Side-chain replacements in a minibinder against a YdhG-like domain-containing protein

A phenylalanine in a loop near the C-terminal end of the target is the most distinctive feature of this site: an exposed aromatic ring flanked by glycine and leucine residues. The target is the YdhG-like domain-containing protein from Enterovibrio, and the binder is an 89-residue minibinder. The complexes described here, and the effect attributed to each mutant, are outputs of a computational model; none has been observed experimentally.

Target sequence: MRTDVEEKLNSFPTQVRNALFSITSEIEKVAEKIGKNVDTSLKWGQPSFVVKGGTAVRLDWDAANPDYVIILFHCQTQLIETFREVMPEAFIYKGKRAIWLPINQPVPNEYLNTCIEVAFTYKSRKGLFLLGL

Starting binder sequence: NSGRRHRERFTIEEEGERFRVEILYDERRGRYHIFARSLDTGESESFSTPRRFFRHDDRREFRRRMERLIRLLMRWLIKKGLERLRAAQ

Folding the sequences together gives this model.
């Protein structure tokens, strides 16, 4: 993980940091499963994770909504719209970009891993009905 | 459980176009398979989704969600049929 990304993640309140690091663990597991290396960066102060052939998974937290961490996807990918259609009960979805995860609950890793894998294989899924889900 | 497979087949109309729809409930493999074919254009498509993505404690919600997915598939096929027709002109 790039040093500035790790420093950003460590800058969050402890419970938020722990939740975000749990998500980064799942990101690395999915990337390993599909045989890809994760490129990390900061985009607008948001930790950003991407693999070759995919679209970025970004992480955030906003003190205005302190009980949630946020997973962001590019709005033009239609990932959020697709996830809302296919797994409407899995997450809280906001707008065209965001999954909101309560920090005081276990992360639903099976659903999360599905979302990450779709993001990381996005270019091969683009144009398929419901992104091939 | 127990490897039971159940099929549901019907004809339905969406936006004035008729479709043959088949749903395979593969409980053993934990997946639902949905197939649709337009009877007017011949376009067809299928997809597979895990059964765990559905609520099983509310039959109305289960049916409503299944029907929504089928409607999305039919609308996708209507769009493909229009694109095919325009490409043939």
């Amino acid at each position: 993980m790039r040093t500035d990304v790790e420093e950003k993640l460590n800058s969050f309140p402890t419970q938020v940091r722990n939740a975000l690091f749990s998500i980064t663990s799942e990101i690395e597991k999915v990337a390993e499963k599909i045989g890809k290396n994760v490129d990390t960066s900061l985009k607008w102060g948001q930790p950003s994770f991407v693999v070759k052939g995919g679209t970025a998974v970004r992480l955030d937290w906003d003190a205005a909504n302190p009980d949630y961490v946020i997973i962001l996807f590019h709005c033009q990918t239609q990932l959020i719209e697709t996830f809302r259609e296919v797994m409407p009960e899995a997450f809280i979805y906001k707008g065209k970009r965001a999954i909101w995860l309560p920090i005081n609950q276990p992360v639903p890793n099976e659903y999360l891993n599905t979302c990450i894998e779709v993001a990381f294989t996005y270019k091969s899924r683009k144009g398929l009905f419901l992104l091939g889900l | 459980n127990s490897g039971r497979r159940h099929r549901e087949r019907f004809t339905i109309e969406e936006e004035g176009e008729r479709f043959r729809v088949e749903i395979l409930y593969d409980e053993r493999r934990g997946r639902y398979h949905i197939f649709a074919r337009s009877l007017d254009t011949g376009e067809s498509e299928s997809f597979s989704t895990p059964r765990r993505f559905f609520r099983h404690d509310d039959r109305r919600e289960f049916r409503r969600r299944m029907e929504r997915l089928i409607r999305l598939l039919m609308r996708w096929l209507i769009k493909k049929g229009l694109e095919r027709l325009r490409a043939a002109q």

The phenylalanine is target F129. In the starting complex, binder residues F47 (strand 4) and L72, L73 and W76 (helix 1) all pack against it. A second region of the target, formed by E85, V86, M87 and P88, faces binder F53, R65 and R68, while target helix residues E110 and Y111 face binder loop residue R52. The target surface is thus greasy at the loop and acidic at E85, E89 and E110. The starting binder places arginines near all three acids, but also has E61 close to E89, a pairing of like charges. This binder is the first reference, and each mutant is compared with the reference current at that point.

Introducing S48D, R52H, R65Y and R68H together is predicted to leave binding to the target about the same, and the reference is kept. Binder H52 replaces a salt bridge to target E110 with a hydrogen bond, and H68 does likewise at E85. Y65 keeps a side-chain hydrogen bond to the backbone of V86 but loses the one to E85. Position 48 touches L133 only marginally in either form. Enough polar contact probably survives to offset the lost charge pairs.

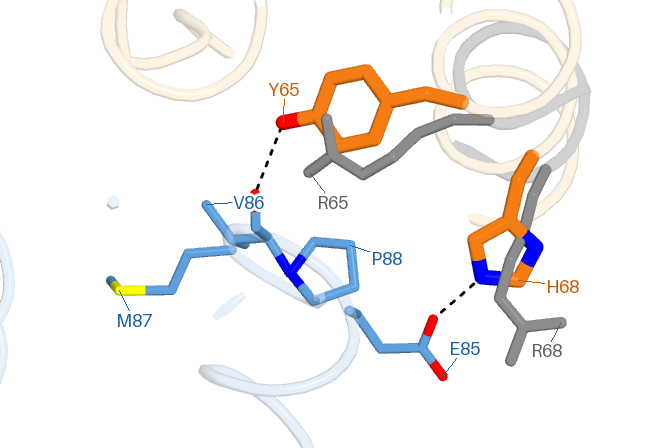
Close-up of R65Y and R68H near target residues E85, V86, M87 and P88, with the old side chains gray, the new ones orange and the target blue. Throughout, dashed lines are the polar contacts of just the one model drawn; the text goes by what most predictions agree on, which may be fewer bonds.

The binder bearing R55Q, R65E, R68M and L72G is predicted to stick to the target far worse than the reference, which is retained. In the reference, R55 packs on target E89, R65 and R68 engage the E85 region, and L72 covers E85 and F129. The model finds no reliable placement for the mutant, so its new contacts cannot be described. Removing positive charge beside an acidic surface is a likely contributor, but the four replacements cannot be separated.

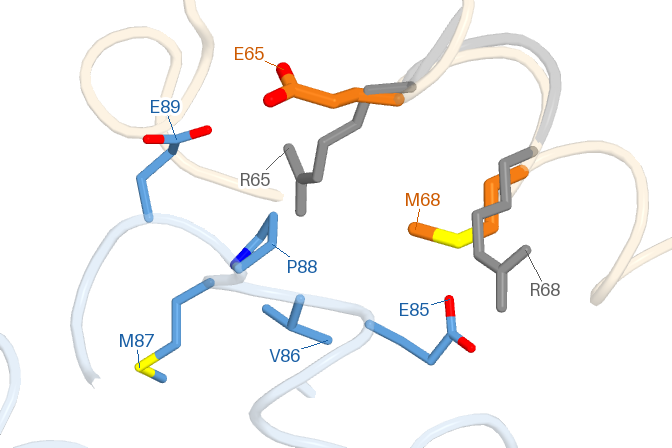
Close-up of R65E and R68M, laid onto the earlier design's pose, near target residues E85, V86, M87, P88 and E89.

In the F47Y mutant, the bond with the target is predicted to be far stronger than in the reference, and this binder becomes the new reference. On strand 4, F47 packs on target F129 alone; Y47 packs on F129, L130 and L133, and its side chain hydrogen-bonds to the backbone of L133. Elsewhere, binder F53 reaches L133 and R55 forms a salt bridge with E89. Tyrosine presumably helps by keeping the aromatic ring while adding a polar group.

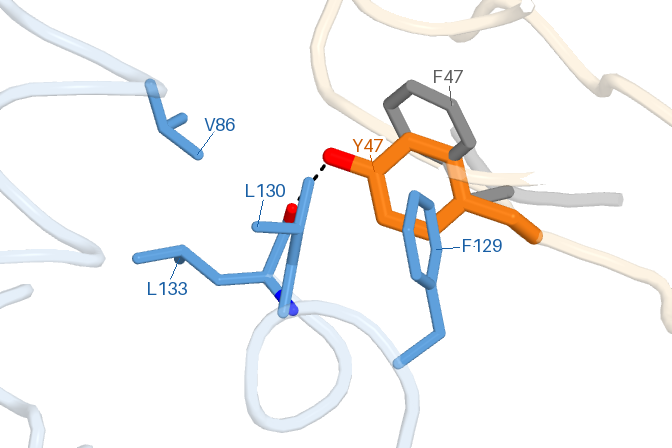
Close-up of F47Y near target residues V86, F129, L130 and L133.

Of the two, the reference and the mutant carrying R65K, R68E, L69I and L72M, the better binder is predicted to be the reference, by a wide margin; it stands. All four positions lie on helix 1. R65 and R68 hold the E85 region, L72 packs on E85 and F129, and L69 only grazes F129 and L130. The mutant again lacks a trustworthy pose. R68E would set a negative charge near target E85, a plausible source of repulsion, though the shared result does not isolate it.

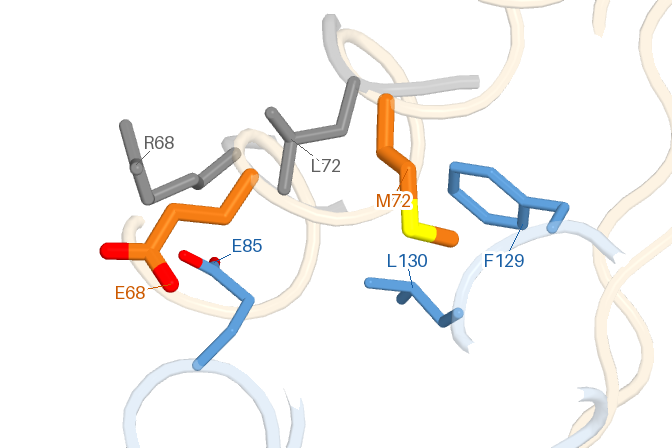
Close-up of L72M and R68E, laid onto the earlier design's pose, near target residues E85, F129 and L130.

Introducing R68Q is predicted to lower binding to the target, so the reference is unchanged. This single replacement on helix 1 exchanges a salt bridge and packing at target E85 for a hydrogen bond. Glutamine is uncharged, which probably accounts for the weaker hold on an acidic partner.

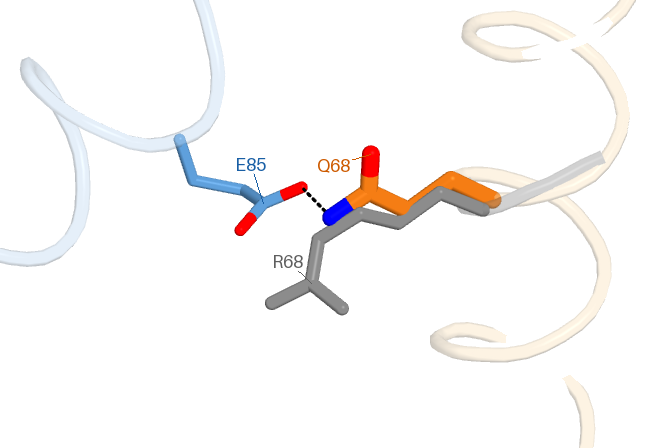
Close-up of R68Q near target residue E85.

The binder bearing F53I is predicted to stick to the target worse than the reference, which again stays. Loop residue F53 packs on target V86, M87, Y111 and L133; I53 retains only V86 and M87. Binder R52 also loses its backbone hydrogen bond to Y111, R55 its salt bridge with E89, and R65 its hydrogen bond to the V86 backbone, while L69 gains packing on F129. The smaller, non-aromatic side chain likely covers too little of the surface.

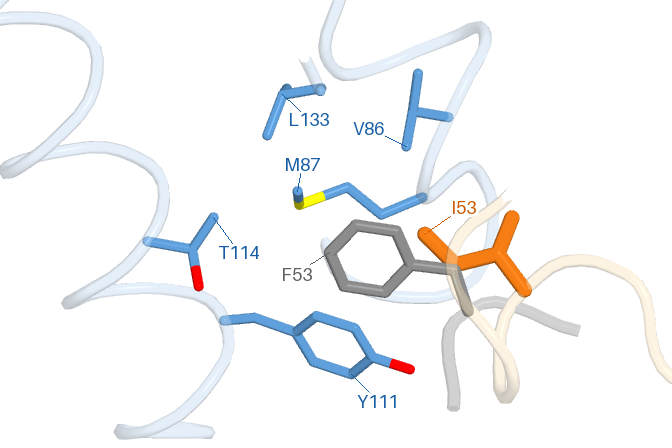
Close-up of F53I near target residues V86, M87, Y111, T114 and L133.

In the R65I mutant, the bond with the target is predicted to be far weaker than in the reference, and the replacement is not adopted. R65, on helix 1, hydrogen-bonds through its side chain to the backbone of target E85 and V86 and packs on P88. I65 makes no lasting contact with the target. Its side chain has no polar group, so it cannot replace those hydrogen bonds, which is the probable reason for the loss.

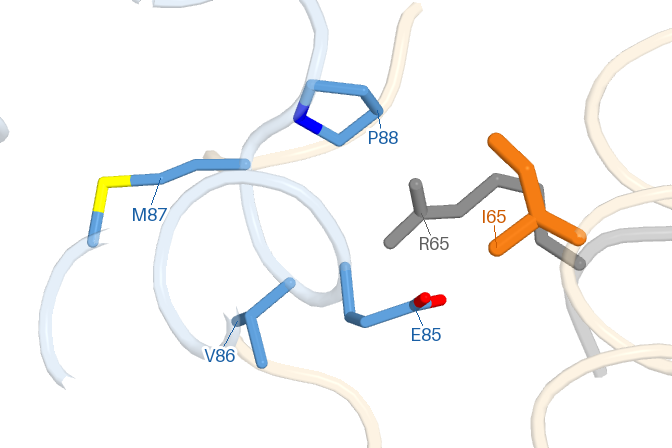
Close-up of R65I near target residues E85, V86, M87 and P88.

Of the two, the reference and the L69R mutant, the better binder is predicted to be the mutant, which becomes the new reference. On helix 1, L69 only grazes target F129 and L130, whereas R69 packs on V86, F129 and L130. R52 now packs on Y111, and R65 forms a salt bridge with E89. There are costs: Y47 loses its packing on L130 and its hydrogen bond to L133, and R65 its bond to the V86 backbone. The longer arginine side chain may simply cover more of the target.

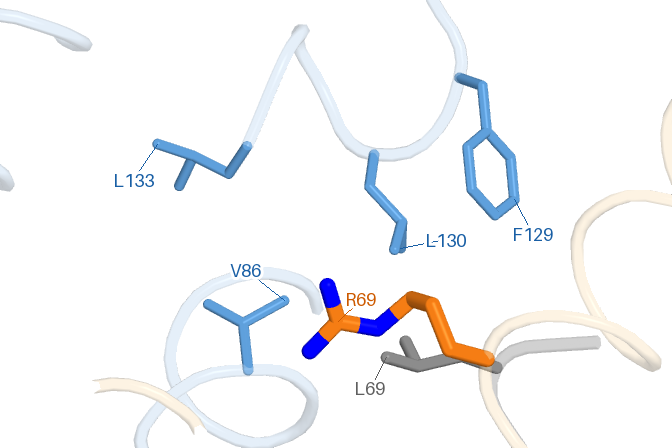
Close-up of L69R near target residues V86, F129, L130 and L133.

Introducing G30D, R52L, E61Q and G81H together is predicted to raise binding to the target, and the combination becomes the new reference. Only position 52, in a loop, touches the target. R52 packs on Y111 and hydrogen-bonds to T114; L52 packs on E110 and Y111, and the backbone hydrogen bond to Y111 persists. Binder R55 now pairs with E110, and R69 gains a hydrogen bond to the backbone of L133, while F53 leaves Y111 and R65 loses its salt bridge with E89. Leucine may suit the Y111 surface through its hydrophobic character, but the gain belongs to the set, not to any one member.

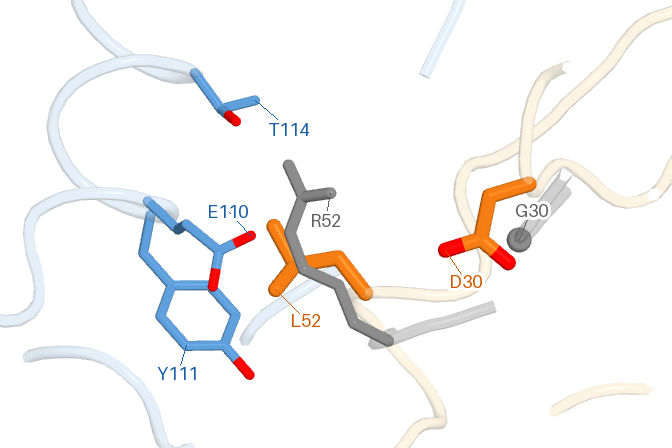
Close-up of R52L and G30D near target residues E110, Y111 and T114.

The binder bearing R31Q is predicted to stick to the target about as well as the reference, which is kept. R31, on strand 3, only grazes target G132, and Q31 has no lasting contact. So little is lost at the interface that a near-neutral result is unsurprising.

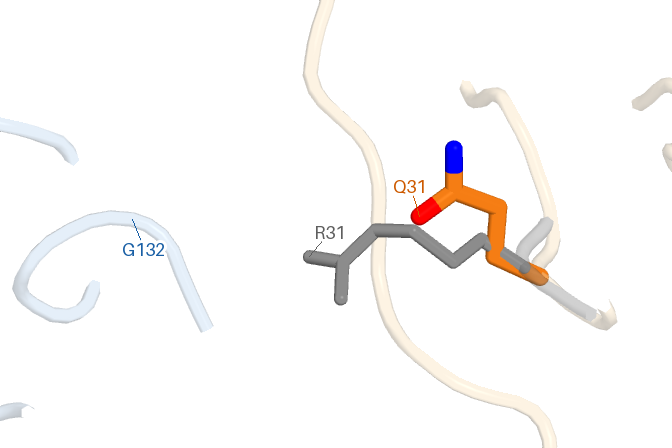
Close-up of R31Q near target residue G132.

In the mutant combining L52F, F53P, R55I and H56R, the bond with the target is predicted to be far weaker than in the reference, which remains in place. In the reference, L52 packs on E110 and Y111, F53 on V86, M87, T114 and L133, and R55 pairs with E110. All four replaced loop residues end up without steady target contact, and R69 also loses its packing on V86 and its hydrogen bond to L133. R55I removes the charge that pairs with E110, one likely factor among several.

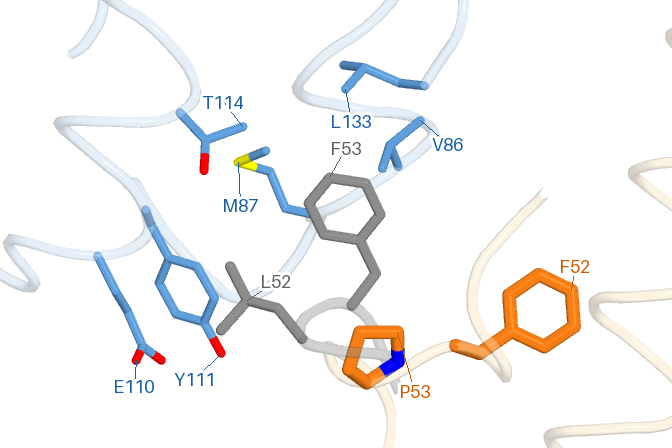
Close-up of F53P and L52F near target residues V86, M87, E110, Y111, T114 and L133.

Of the two, the reference and the mutant with Y47L, R69K, L72T and L73Q, the better binder is predicted to be the reference, by a large margin, and it stands. L47 still packs on F129 and L133 and adds G132; K69 keeps the hydrogen bond to the L133 backbone but not the packing on V86 and L130. T72 loses E85, Q73 still packs on F129, and R68 drops its salt bridge with E85. The mutant is less hydrophobic around F129, which may matter, but no single replacement can be blamed.

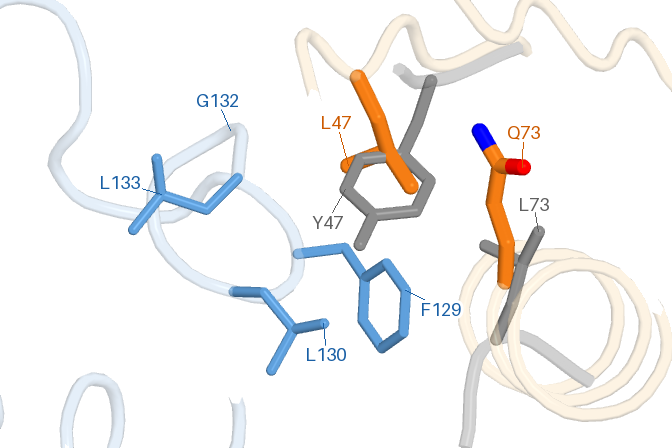
Close-up of Y47L and L73Q near target residues F129, L130, G132 and L133.

Introducing F53M is predicted to leave binding to the target about the same, and the reference does not change. M53 still packs on V86 and M87, exchanging T114 and L133 for Y111. R69 loses its hydrogen bond to L133, while R65 regains one to the V86 backbone, Y47 packs on L130 and P50 on L133. Methionine is also large and hydrophobic, which probably explains why it serves here.

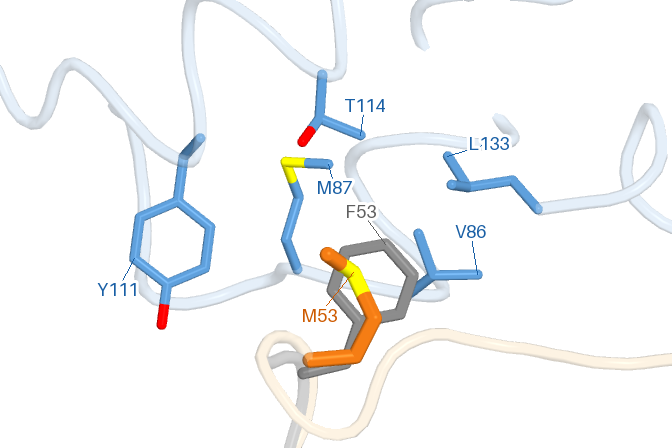
Close-up of F53M near target residues V86, M87, Y111, T114 and L133.

The binder bearing W76M is predicted to stick to the target worse than the reference, which is retained. Both W76 and M76, on helix 1, pack on target F129. R55 switches its salt bridge from E110 to E89, and R65 gains packing on P88. The listed contacts do not clearly explain the loss; the smaller, non-aromatic methionine may cover F129 less well.

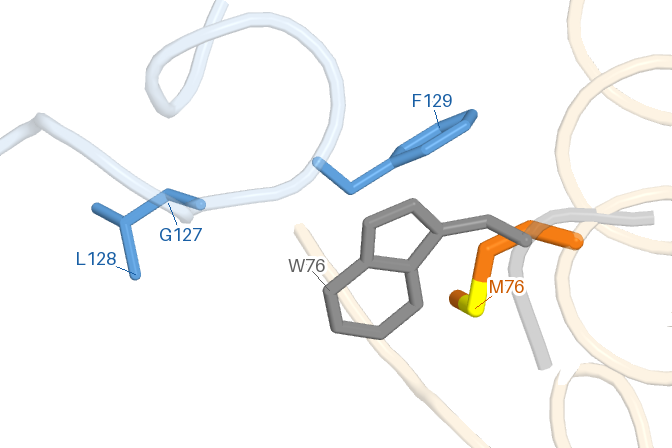
Close-up of W76M near target residues G127, L128 and F129.

In the R7H mutant, the bond with the target is predicted to be about as strong as in the reference, which stays. Position 7, on strand 1, has no steady target contact with either side chain, consistent with the small effect.

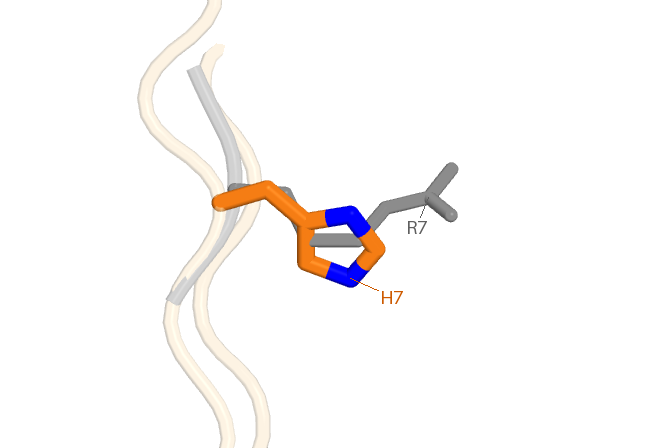
Close-up of R7H, with no target residue close enough to be drawn.

Of the two, the reference and the mutant with S48K, L52M, F53W and R69Q, the better binder is predicted to be the reference, by a wide margin; nothing is carried forward. The replaced residues include L52 on E110 and Y111, F53 on V86, M87, T114 and L133, and R69 on V86 and L130. The model gives no dependable pose for the mutant, so the contacts cannot show which replacement is responsible.

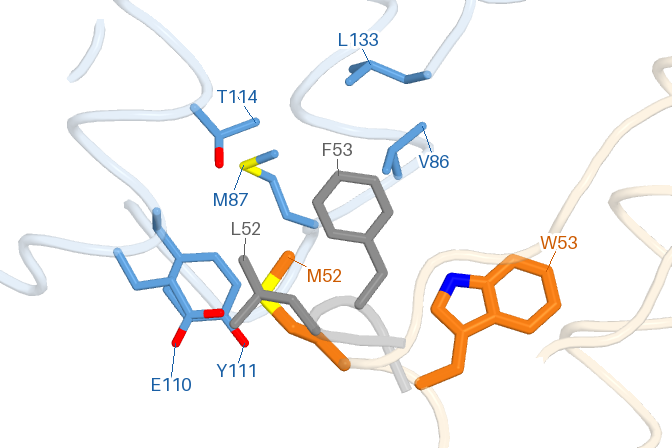
Close-up of F53W and L52M near target residues V86, M87, E110, Y111, T114 and L133.

Introducing L24R is predicted to leave binding to the target about the same, and the reference is unchanged. Position 24, on strand 2, does not contact the target in either form. R69 loses its hydrogen bond to the L133 backbone, yet the predicted binding barely shifts, so that bond is probably not decisive by itself.

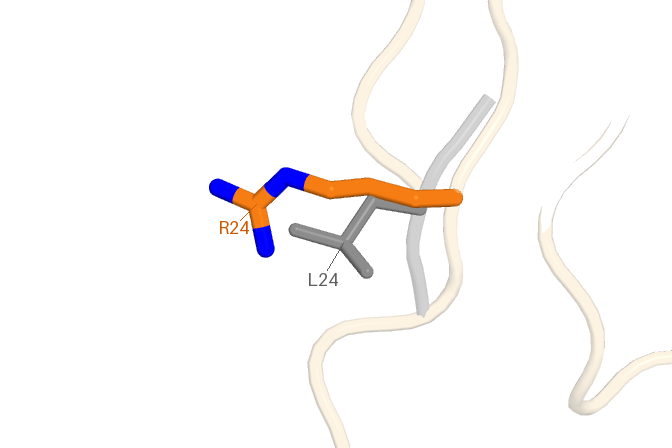
Close-up of L24R, with no target residue close enough to be drawn.

The binder bearing L52M is predicted to stick to the target about as well as the reference, which is kept. M52 packs on E110 and Y111 as L52 does, adds T114, and preserves the backbone hydrogen bond to Y111. Both side chains are hydrophobic and similar in size, a likely reason for the tie. It also suggests that L52M alone does not account for the failure of the earlier combination containing it.

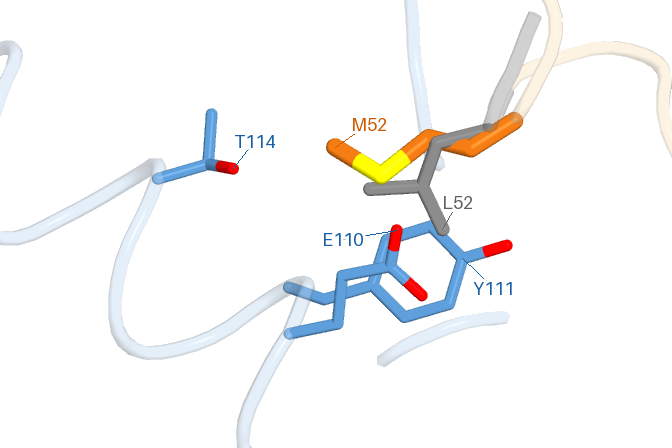
Close-up of L52M near target residues E110, Y111 and T114.

The best design overall is therefore the reference that carries F47Y, L69R, G30D, R52L, E61Q and G81H, predicted to bind far better than the starting binder.

Final binder sequence: NSGRRHRERFTIEEEGERFRVEILYDERRDRYHIFARSLDTGESESYSTPRLFFRHDDRRQFRRRMERRIRLLMRWLIKKHLERLRAAQ

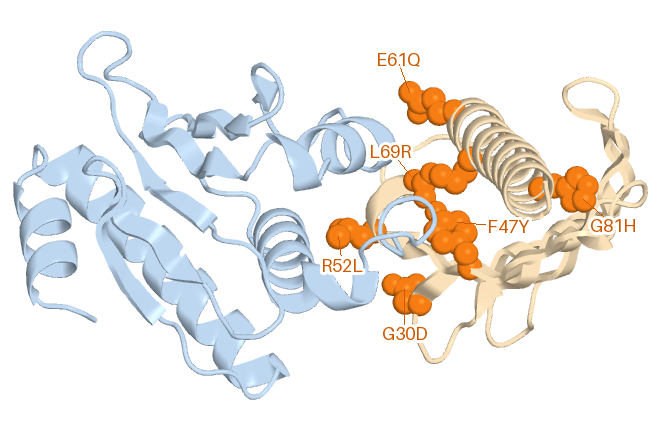
The whole final complex, with the target pale blue, the binder pale orange and the side chains that differ from the start shown as orange spheres.

For this target, the predictions favor a hydrophobic cover over F129, supplied by Y47, L72, L73 and W76. Tyrosine at 47 is the clearest single gain, and tryptophan at 76 is preferred to methionine. Polar or very small residues at 72 and 73 appear only in losing combinations, so caution there is reasonable but unproven. Position 53 calls for a large hydrophobic side chain: phenylalanine and methionine score alike, whereas isoleucine weakens the earlier reference in which it is tried. Position 52 accepts leucine or methionine against E110 and Y111.

Around the acidic residues, the predictions favor arginine. R68 facing E85 is better than glutamine, although histidine is tolerated within one combination. At 65, isoleucine is strongly unfavorable in an early reference, while tyrosine passes in a combination; the final design lists no steady contact for R65, so its present weight is uncertain. R69 improves on leucine by spanning V86 and L130, and R55 pairs with E110, though its replacements are tested only in groups. What the predictions advise against is losing positive charge near E85, shrinking the side chains at 53 and 76, and changing several contact residues at once. Positions 7, 24 and 31, with little or no target contact, appear free to vary without much predicted gain or loss.